The target is a DUF3224 domain-containing protein from the Terrabacteria group, possibly a single domain of it.

Target sequence: MGYLHTARSKFTIASWSESVITDIDGEGTTAGDTYYPARGATRADVEYSYSGDIEGTSTVAYLIAYKADAAPVLGLERFEGSIGGHDGTCVFQHLGSQDQGSVSARIEVVPGMGTGGLTDLRGSADLSIAGPGDGGFEFVLSYDVG

The starting design is an 89-residue minibinder: NRPFTKEEVKELRKKVKENKKEAREFMKDLYRSFFGEKKELTDEEIDELLEAILEYLGGEKPSEFKVPFLPLMVMAQAAFPYLEKLLKR

Predicted starting complex, target first:
Amino acid sequence: MGYLHTARSKFTIASWSESVITDIDGEGTTAGDTYYPARGATRADVEYSYSGDIEGTSTVAYLIAYKADAAPVLGLERFEGSIGGHDGTCVFQHLGSQDQGSVSARIEVVPGMGTGGLTDLRGSADLSIAGPGDGGFEFVLSYDVG
Amino acid sequence: NRPFTKEEVKELRKKVKENKKEAREFMKDLYRSFFGEKKELTDEEIDELLEAILEYLGGEKPSEFKVPFLPLMVMAQAAFPYLEKLLKR
């Protein structure tokens, strides 16, 4: 059984900071003052801005693996704003991967972590980023609010 | 999307110079897709970002640039069709 409602939105990156956790070979790429291991992992603190049927902002804590082939990107995201006109906060779980610039993720609302109008929020989304967006990246949540 | 050879990257640098206004506008639109309309890069910063993308797609370590690496890699993949078209001019 699927969810009853659909919220269509777009998001952009408002901030991104990242630091190395594990550096297996001591080799990598430096951009500015940030080092990215060729084989290893980082943590990233990210803020997103949402518009559309989802309006608001979020913070995400990611763990990002780097290696030559598909590697996990795992995260927990706290959203604040409105979804389908319901105001509140919620938490999204990200189970994703990245492979040389292709990003995909299964996103799920974590039950029992909503507040306000989102207290009973349940839902999921599939995210795929492989080309330029149109005013942001599309995020389409299938959901119920209780 | 396959990476470019060293010779293809050299040719792309030439094509970018020959189509500078178009390439800048493409890159500005691409940047806005990731970071929104309230953040703007100068023309020089846009040129640097495109050069970093070409270096990455050519198998080199990118030069200094002011975006996080995973977004850079996604940008490079997103830019590949435009760059293929430019290469064929």

The site on the target consists of strand residues, including I13, W16, Y36, Y66 and F137, and loop residues Q100, G101 and A130 through G136. The binder meets it with helix 2, helix 4 and loops. Every structure and every effect on binding described here is computed rather than measured. Each trial makes a substitution in the binder and is compared with the reference, the best design so far.

Q: What does Q77N, in helix 4, do?

A: It is computed to be favorable. Q77 hydrogen-bonds to target S102, including its backbone. N77 instead lies against target G101 and bonds to the backbone of Q100 and G101. The shorter amide probably suits the distance to this loop better. Q77N joins the reference.

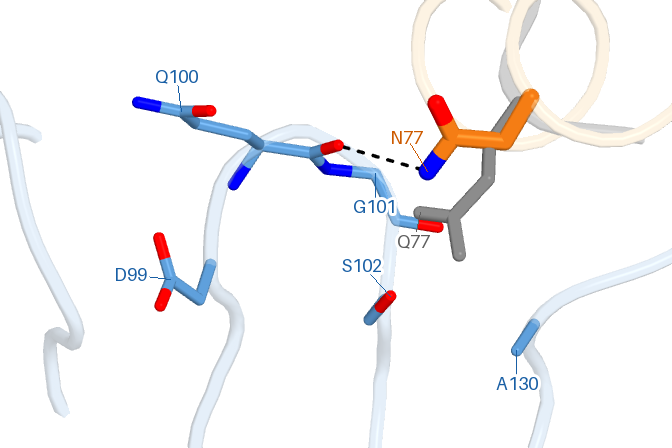
Q77N near target Q100, G101 and S102, with the old side chain gray, the new one orange and target residues blue. Throughout, dashed lines are the polar contacts of just the one model drawn; a bond that most other predictions lack is treated as absent in the text.

Q: How does Y56F, in helix 3, fare?

A: The computed effect is neutral. Either ring only grazes target Q100, so the hydroxyl seems to contribute little, and a new contact between binder M73 and Q100 brings no evident gain. The reference keeps Y56.

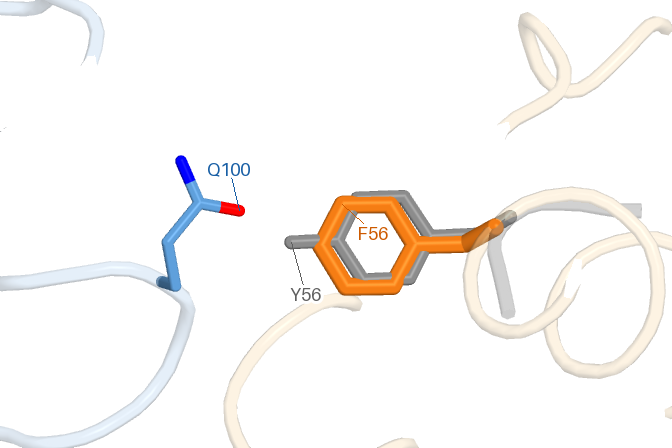
Y56F beside target Q100.

Q: What follows from F65Y, in a loop?

A: This substitution is computed to be strongly unfavorable. F65 rests on target T29 and A31, whereas Y65 finds no lasting contact and the binder sits differently. The added hydroxyl may be hard to accommodate where the plain ring fits. F65 stays.

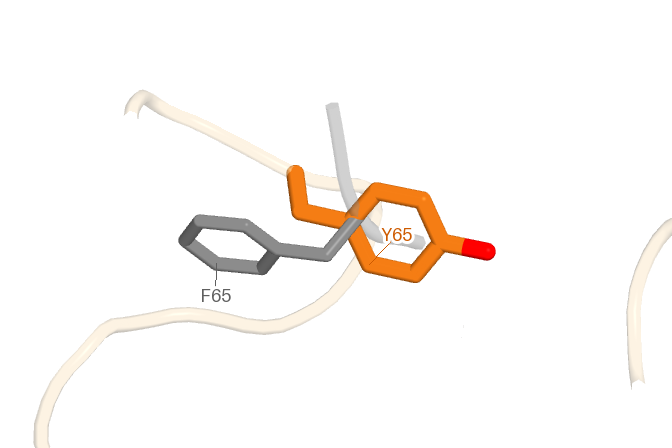
F65Y, with the old binder overlaid on the new pose and no target residue near enough to draw.

Q: What about M73H, in helix 4?

A: It is computed to be highly unfavorable. M73 lightly brushes target Y66, Q98 and G101, and H73 is similarly peripheral, near Q98, Q100 and G101. Binder N77 loses its bond to the G101 backbone and gains one to that of target A130. A rigid, polar ring may disturb the neighboring fit, though these contacts hardly explain so large an effect. M73 is retained.

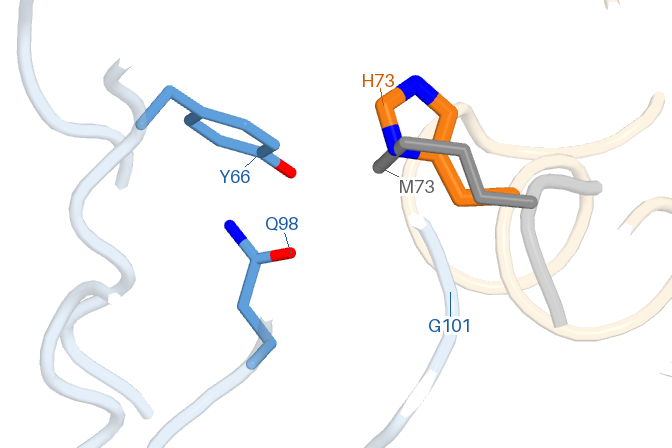
M73H with target Y66, Q98 and G101.

Q: What happens with P68A, just before helix 4?

A: The change is computed to be neutral. Alanine leans on target W16 as proline does, suggesting that a small nonpolar side chain suffices. The reference is unchanged.

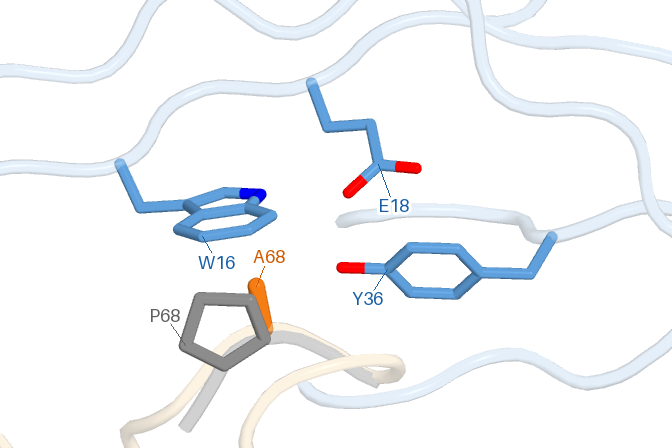
P68A with target W16, E18 and Y36.

Q: What is the effect of K61E, in a loop?

A: Predicted binding stays about the same. K61 hydrogen-bonds to the backbone of target G28, while E61 only skims G28, T29 and T30. Neither that bond nor the positive charge appears essential. K61 remains.

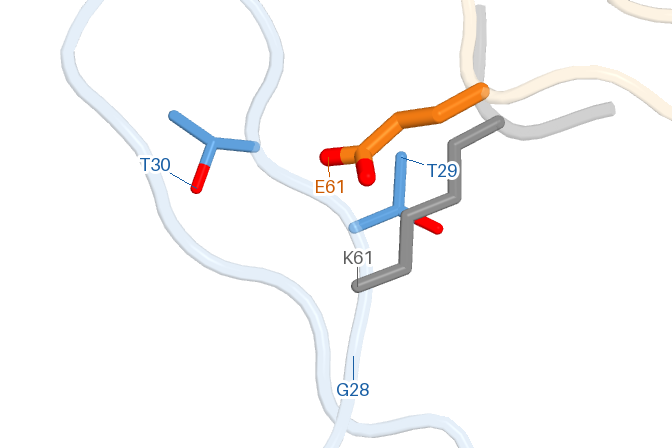
K61E near target G28, T29 and T30.

Q: How does P71F, in helix 4, turn out?

A: It is computed to be strongly unfavorable. P71 sits against target I13 and W16, and F71 keeps both while also reaching F137. More contact need not mean a better fit: the large ring may crowd the interface, or proline may help shape the start of the helix. P71 stays.

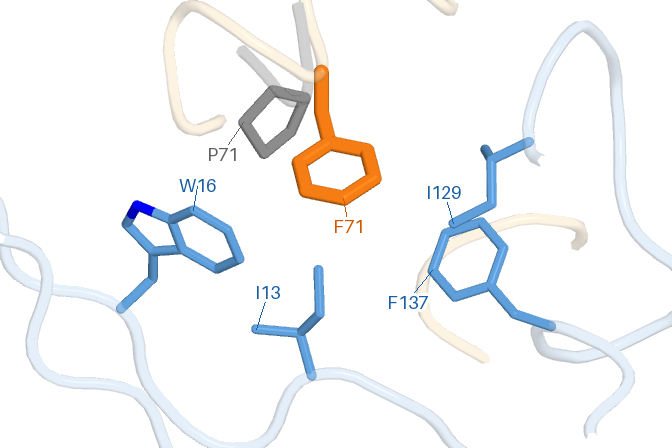
P71F among target I13, W16, I129 and F137.

Q: And L70I, in helix 4?

A: The computed result is essentially unchanged. L70 touches target Q98, and I70 adds I64 and Y66. These equally sized hydrophobic side chains appear interchangeable here, and the reference keeps L70.

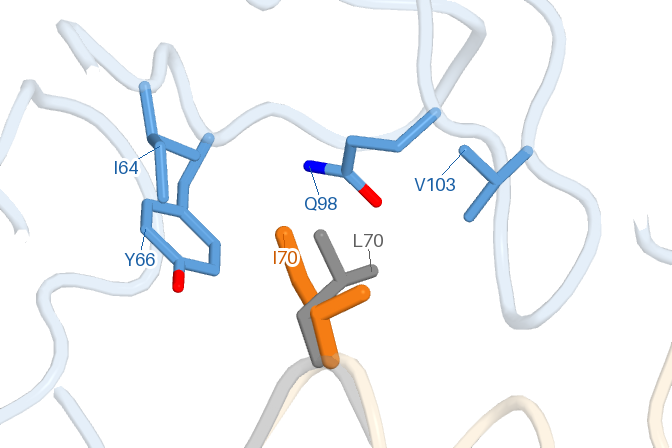
L70I with target I64, Y66, Q98 and V103.

Q: What does V74H do in helix 4?

A: This one is computed to be unfavorable. V74 lies against target G101. H74 keeps that contact, bonds to the G101 backbone and reaches target I129, but binder N77 loses both its bond and its packing with G101. The larger histidine seems to gain its hold at its neighbor's expense. V74 is kept.

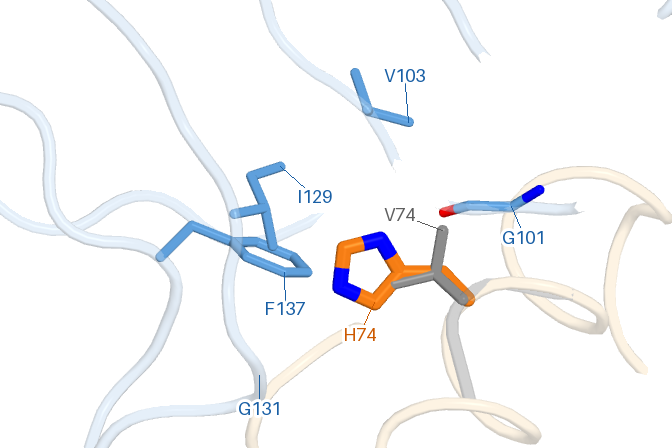
V74H near target G101, V103 and I129.

Q: What comes of S33E, in helix 2?

A: It is computed to be severely unfavorable. S33 nestles against target G133 and forms a backbone-to-backbone hydrogen bond with G136. The variant cannot be placed reliably on the target, so its contacts are unknown. A long, acidic side chain may fit poorly against a loop that carries D134. S33 stays.

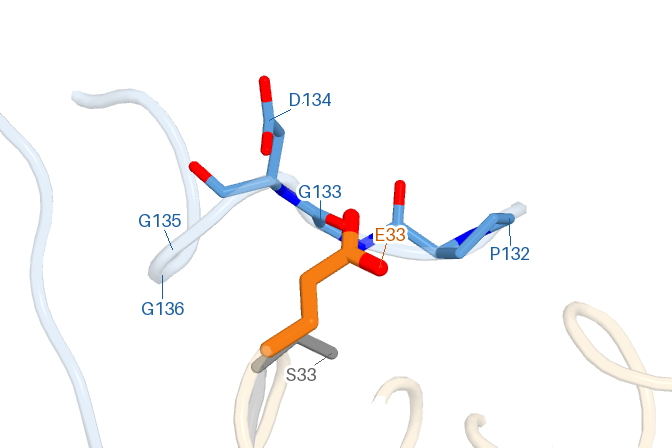
S33E overlaid on the earlier design's pose, beside target P132 through G136.

Q: How does P68M, before helix 4, compare?

A: Methionine here is computed to be unfavorable. Like proline, it contacts target W16, but binder K61 and N77 lose their bonds to the backbone of target G28 and G101, respectively, despite new contacts elsewhere. Since alanine is tolerated, the likely problem is added bulk rather than loss of the proline ring. P68 remains.

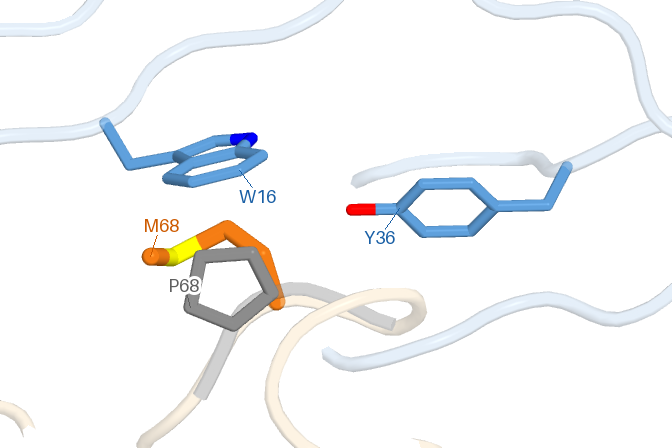
P68M with target W16 and Y36.

Q: What results from G36D, in the loop after helix 2?

A: The substitution is computed to be unfavorable. G36 scarcely reaches target T12, whereas D36 hydrogen-bonds to T12 and S49, pairs backbones with I13 and touches A14. These gains do not explain the outcome. The loop may need glycine's flexibility, or partly burying a charge may be costly. The reference keeps G36.

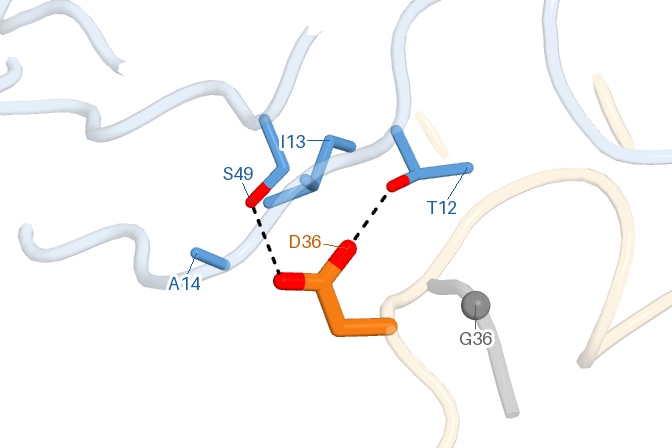
G36D with target T12, I13, A14 and S49.

Q: What about A78M, in helix 4?

A: It is computed to be favorable. A78 touches target G131 and P132, and M78 extends to I129 and F137 as well. Binder S33 and F34 also gain contact with target F137 and I13, respectively. The flexible, nonpolar chain plausibly fills hydrophobic space that alanine leaves open. A78M joins Q77N in the reference.

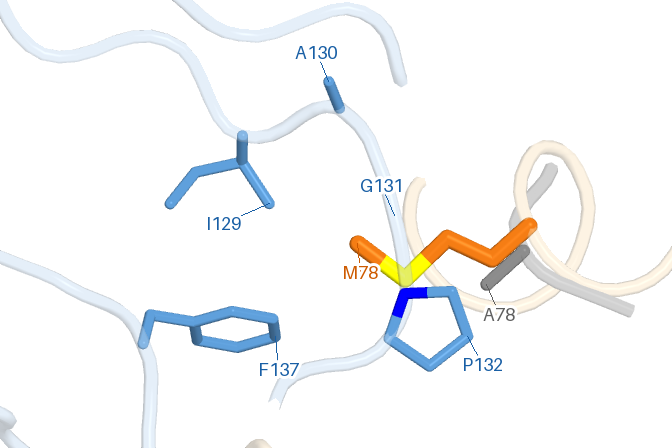
A78M among target I129, G131, P132 and F137.

Q: How does F69G, in helix 4, fare?

A: The change is computed to be strongly unfavorable. F69 rests against target T29 and Y36, and its backbone hydrogen-bonds to Y36. Glycine preserves only the bond, and binder N77 loses its link to the backbone of target Q100. The ring's packing probably matters, and glycine may also loosen the helix. F69 stays.

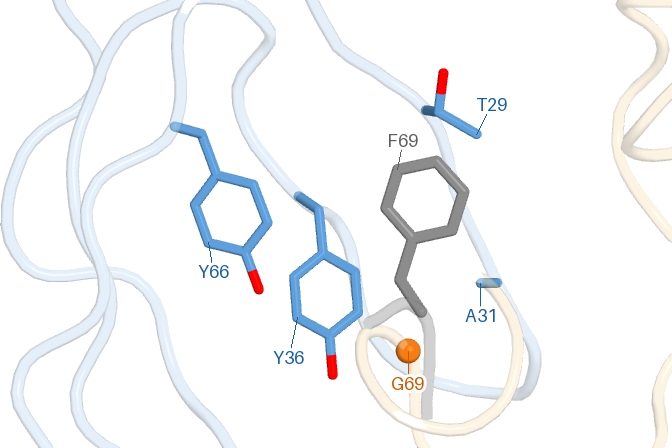
F69G with target T29, A31, Y36 and Y66.

Q: What does L72F, in helix 4, change?

A: It is computed to be neutral. Neither side chain keeps in touch with the target. Binder K61 loses its bond to target G28, which again seems dispensable. L72 is retained.

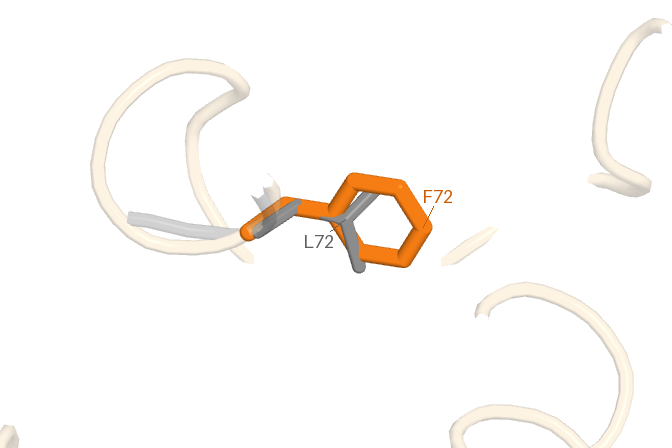
L72F, with no target residue near enough to draw.

Q: What is the result of K20R, in helix 2?

A: The computed outcome is about level with the reference. Both residues are positively charged and neither engages the target, which likely explains the tolerance. K20 remains.

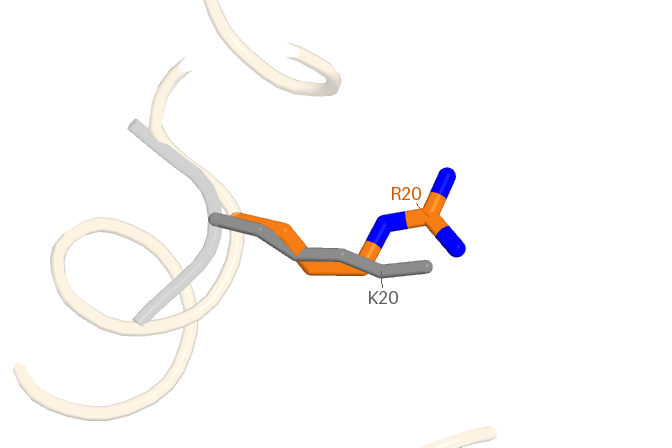
K20R, with no target residue within drawing range.

Q: And E51K, in helix 3?

A: This charge reversal is computed to be neutral. Neither residue has a lasting hold on the target, and a new bond from binder E64 to the backbone of target G32 brings no evident benefit. E51 stays.

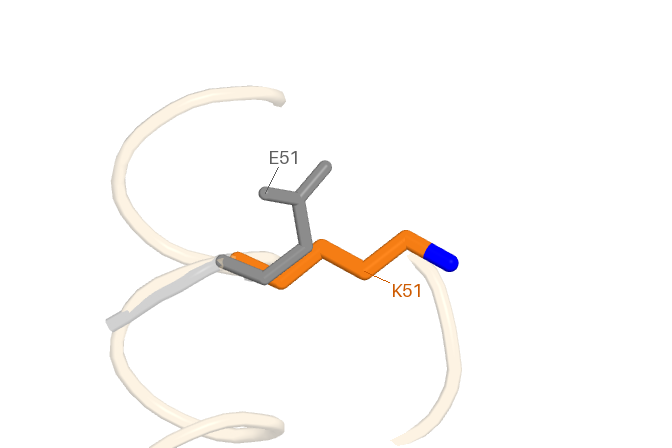
E51K, with no target residue close enough to show.

Q: What happens with F34N, in helix 2?

A: It is computed to be highly unfavorable. F34 lies against target I13 and F137 and shares a backbone hydrogen bond with I13. N34 merely brushes target W16 and S17. The binder repositions, and its L30 and S33 let go of target P132 and G133. A small polar amide apparently cannot replace the ring as a hydrophobic anchor. F34 is kept.

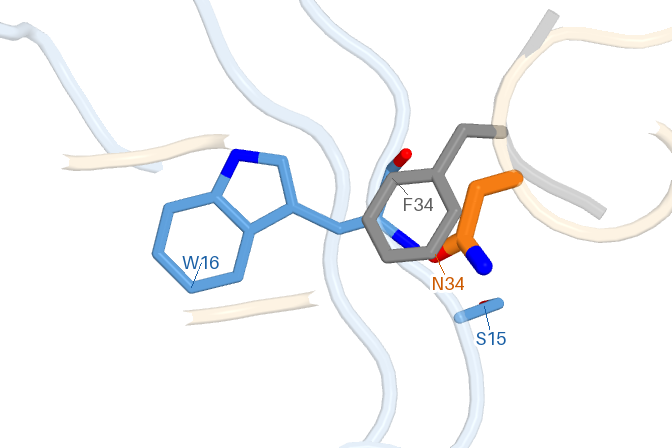
F34N near target S15 and W16, with the old binder overlaid on the new pose.

The best design overall is Q77N/A78M, which is computed to be favorable relative to the start and has a confidently modelled interface.

Final sequence: NRPFTKEEVKELRKKVKENKKEAREFMKDLYRSFFGEKKELTDEEIDELLEAILEYLGGEKPSEFKVPFLPLMVMANMAFPYLEKLLKR

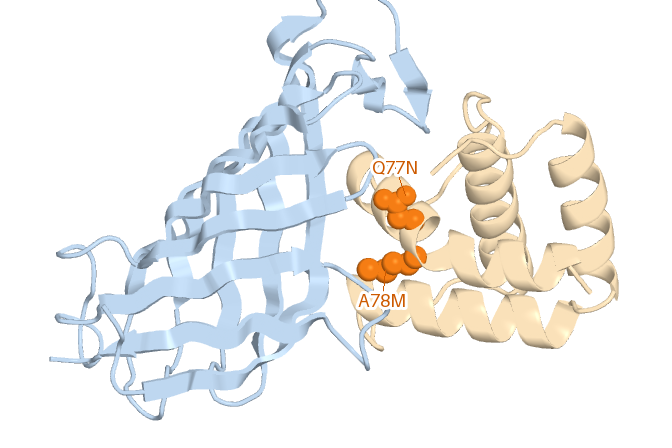
The final complex, with the target pale blue, the binder pale orange and the substituted side chains as orange spheres.

For this target, the predictions favor nonpolar packing at several binder positions: phenylalanine at 34 against target I13 and F137, phenylalanines at 65 and 69 around target T29 and Y36, and methionine at 78 reaching target I129 and F137. At binder position 77 they favor the short amide of asparagine, which bonds to the backbone of target Q100 and G101.

Elsewhere in the binder, the predictions favor compact residues: serine at 33, glycine at 36, proline or alanine at 68, proline at 71 and valine at 74. Position 70 takes leucine or isoleucine, and 73 fares better with methionine than histidine. Positions 20, 51, 56, 61 and 72 tolerate the substitutions tried. The predictions argue against stripping the rings from 34 or 69, adding a hydroxyl at 65, placing acids at 33 or 36, and adding bulk at 68, 71 or 74, even when it creates new contacts.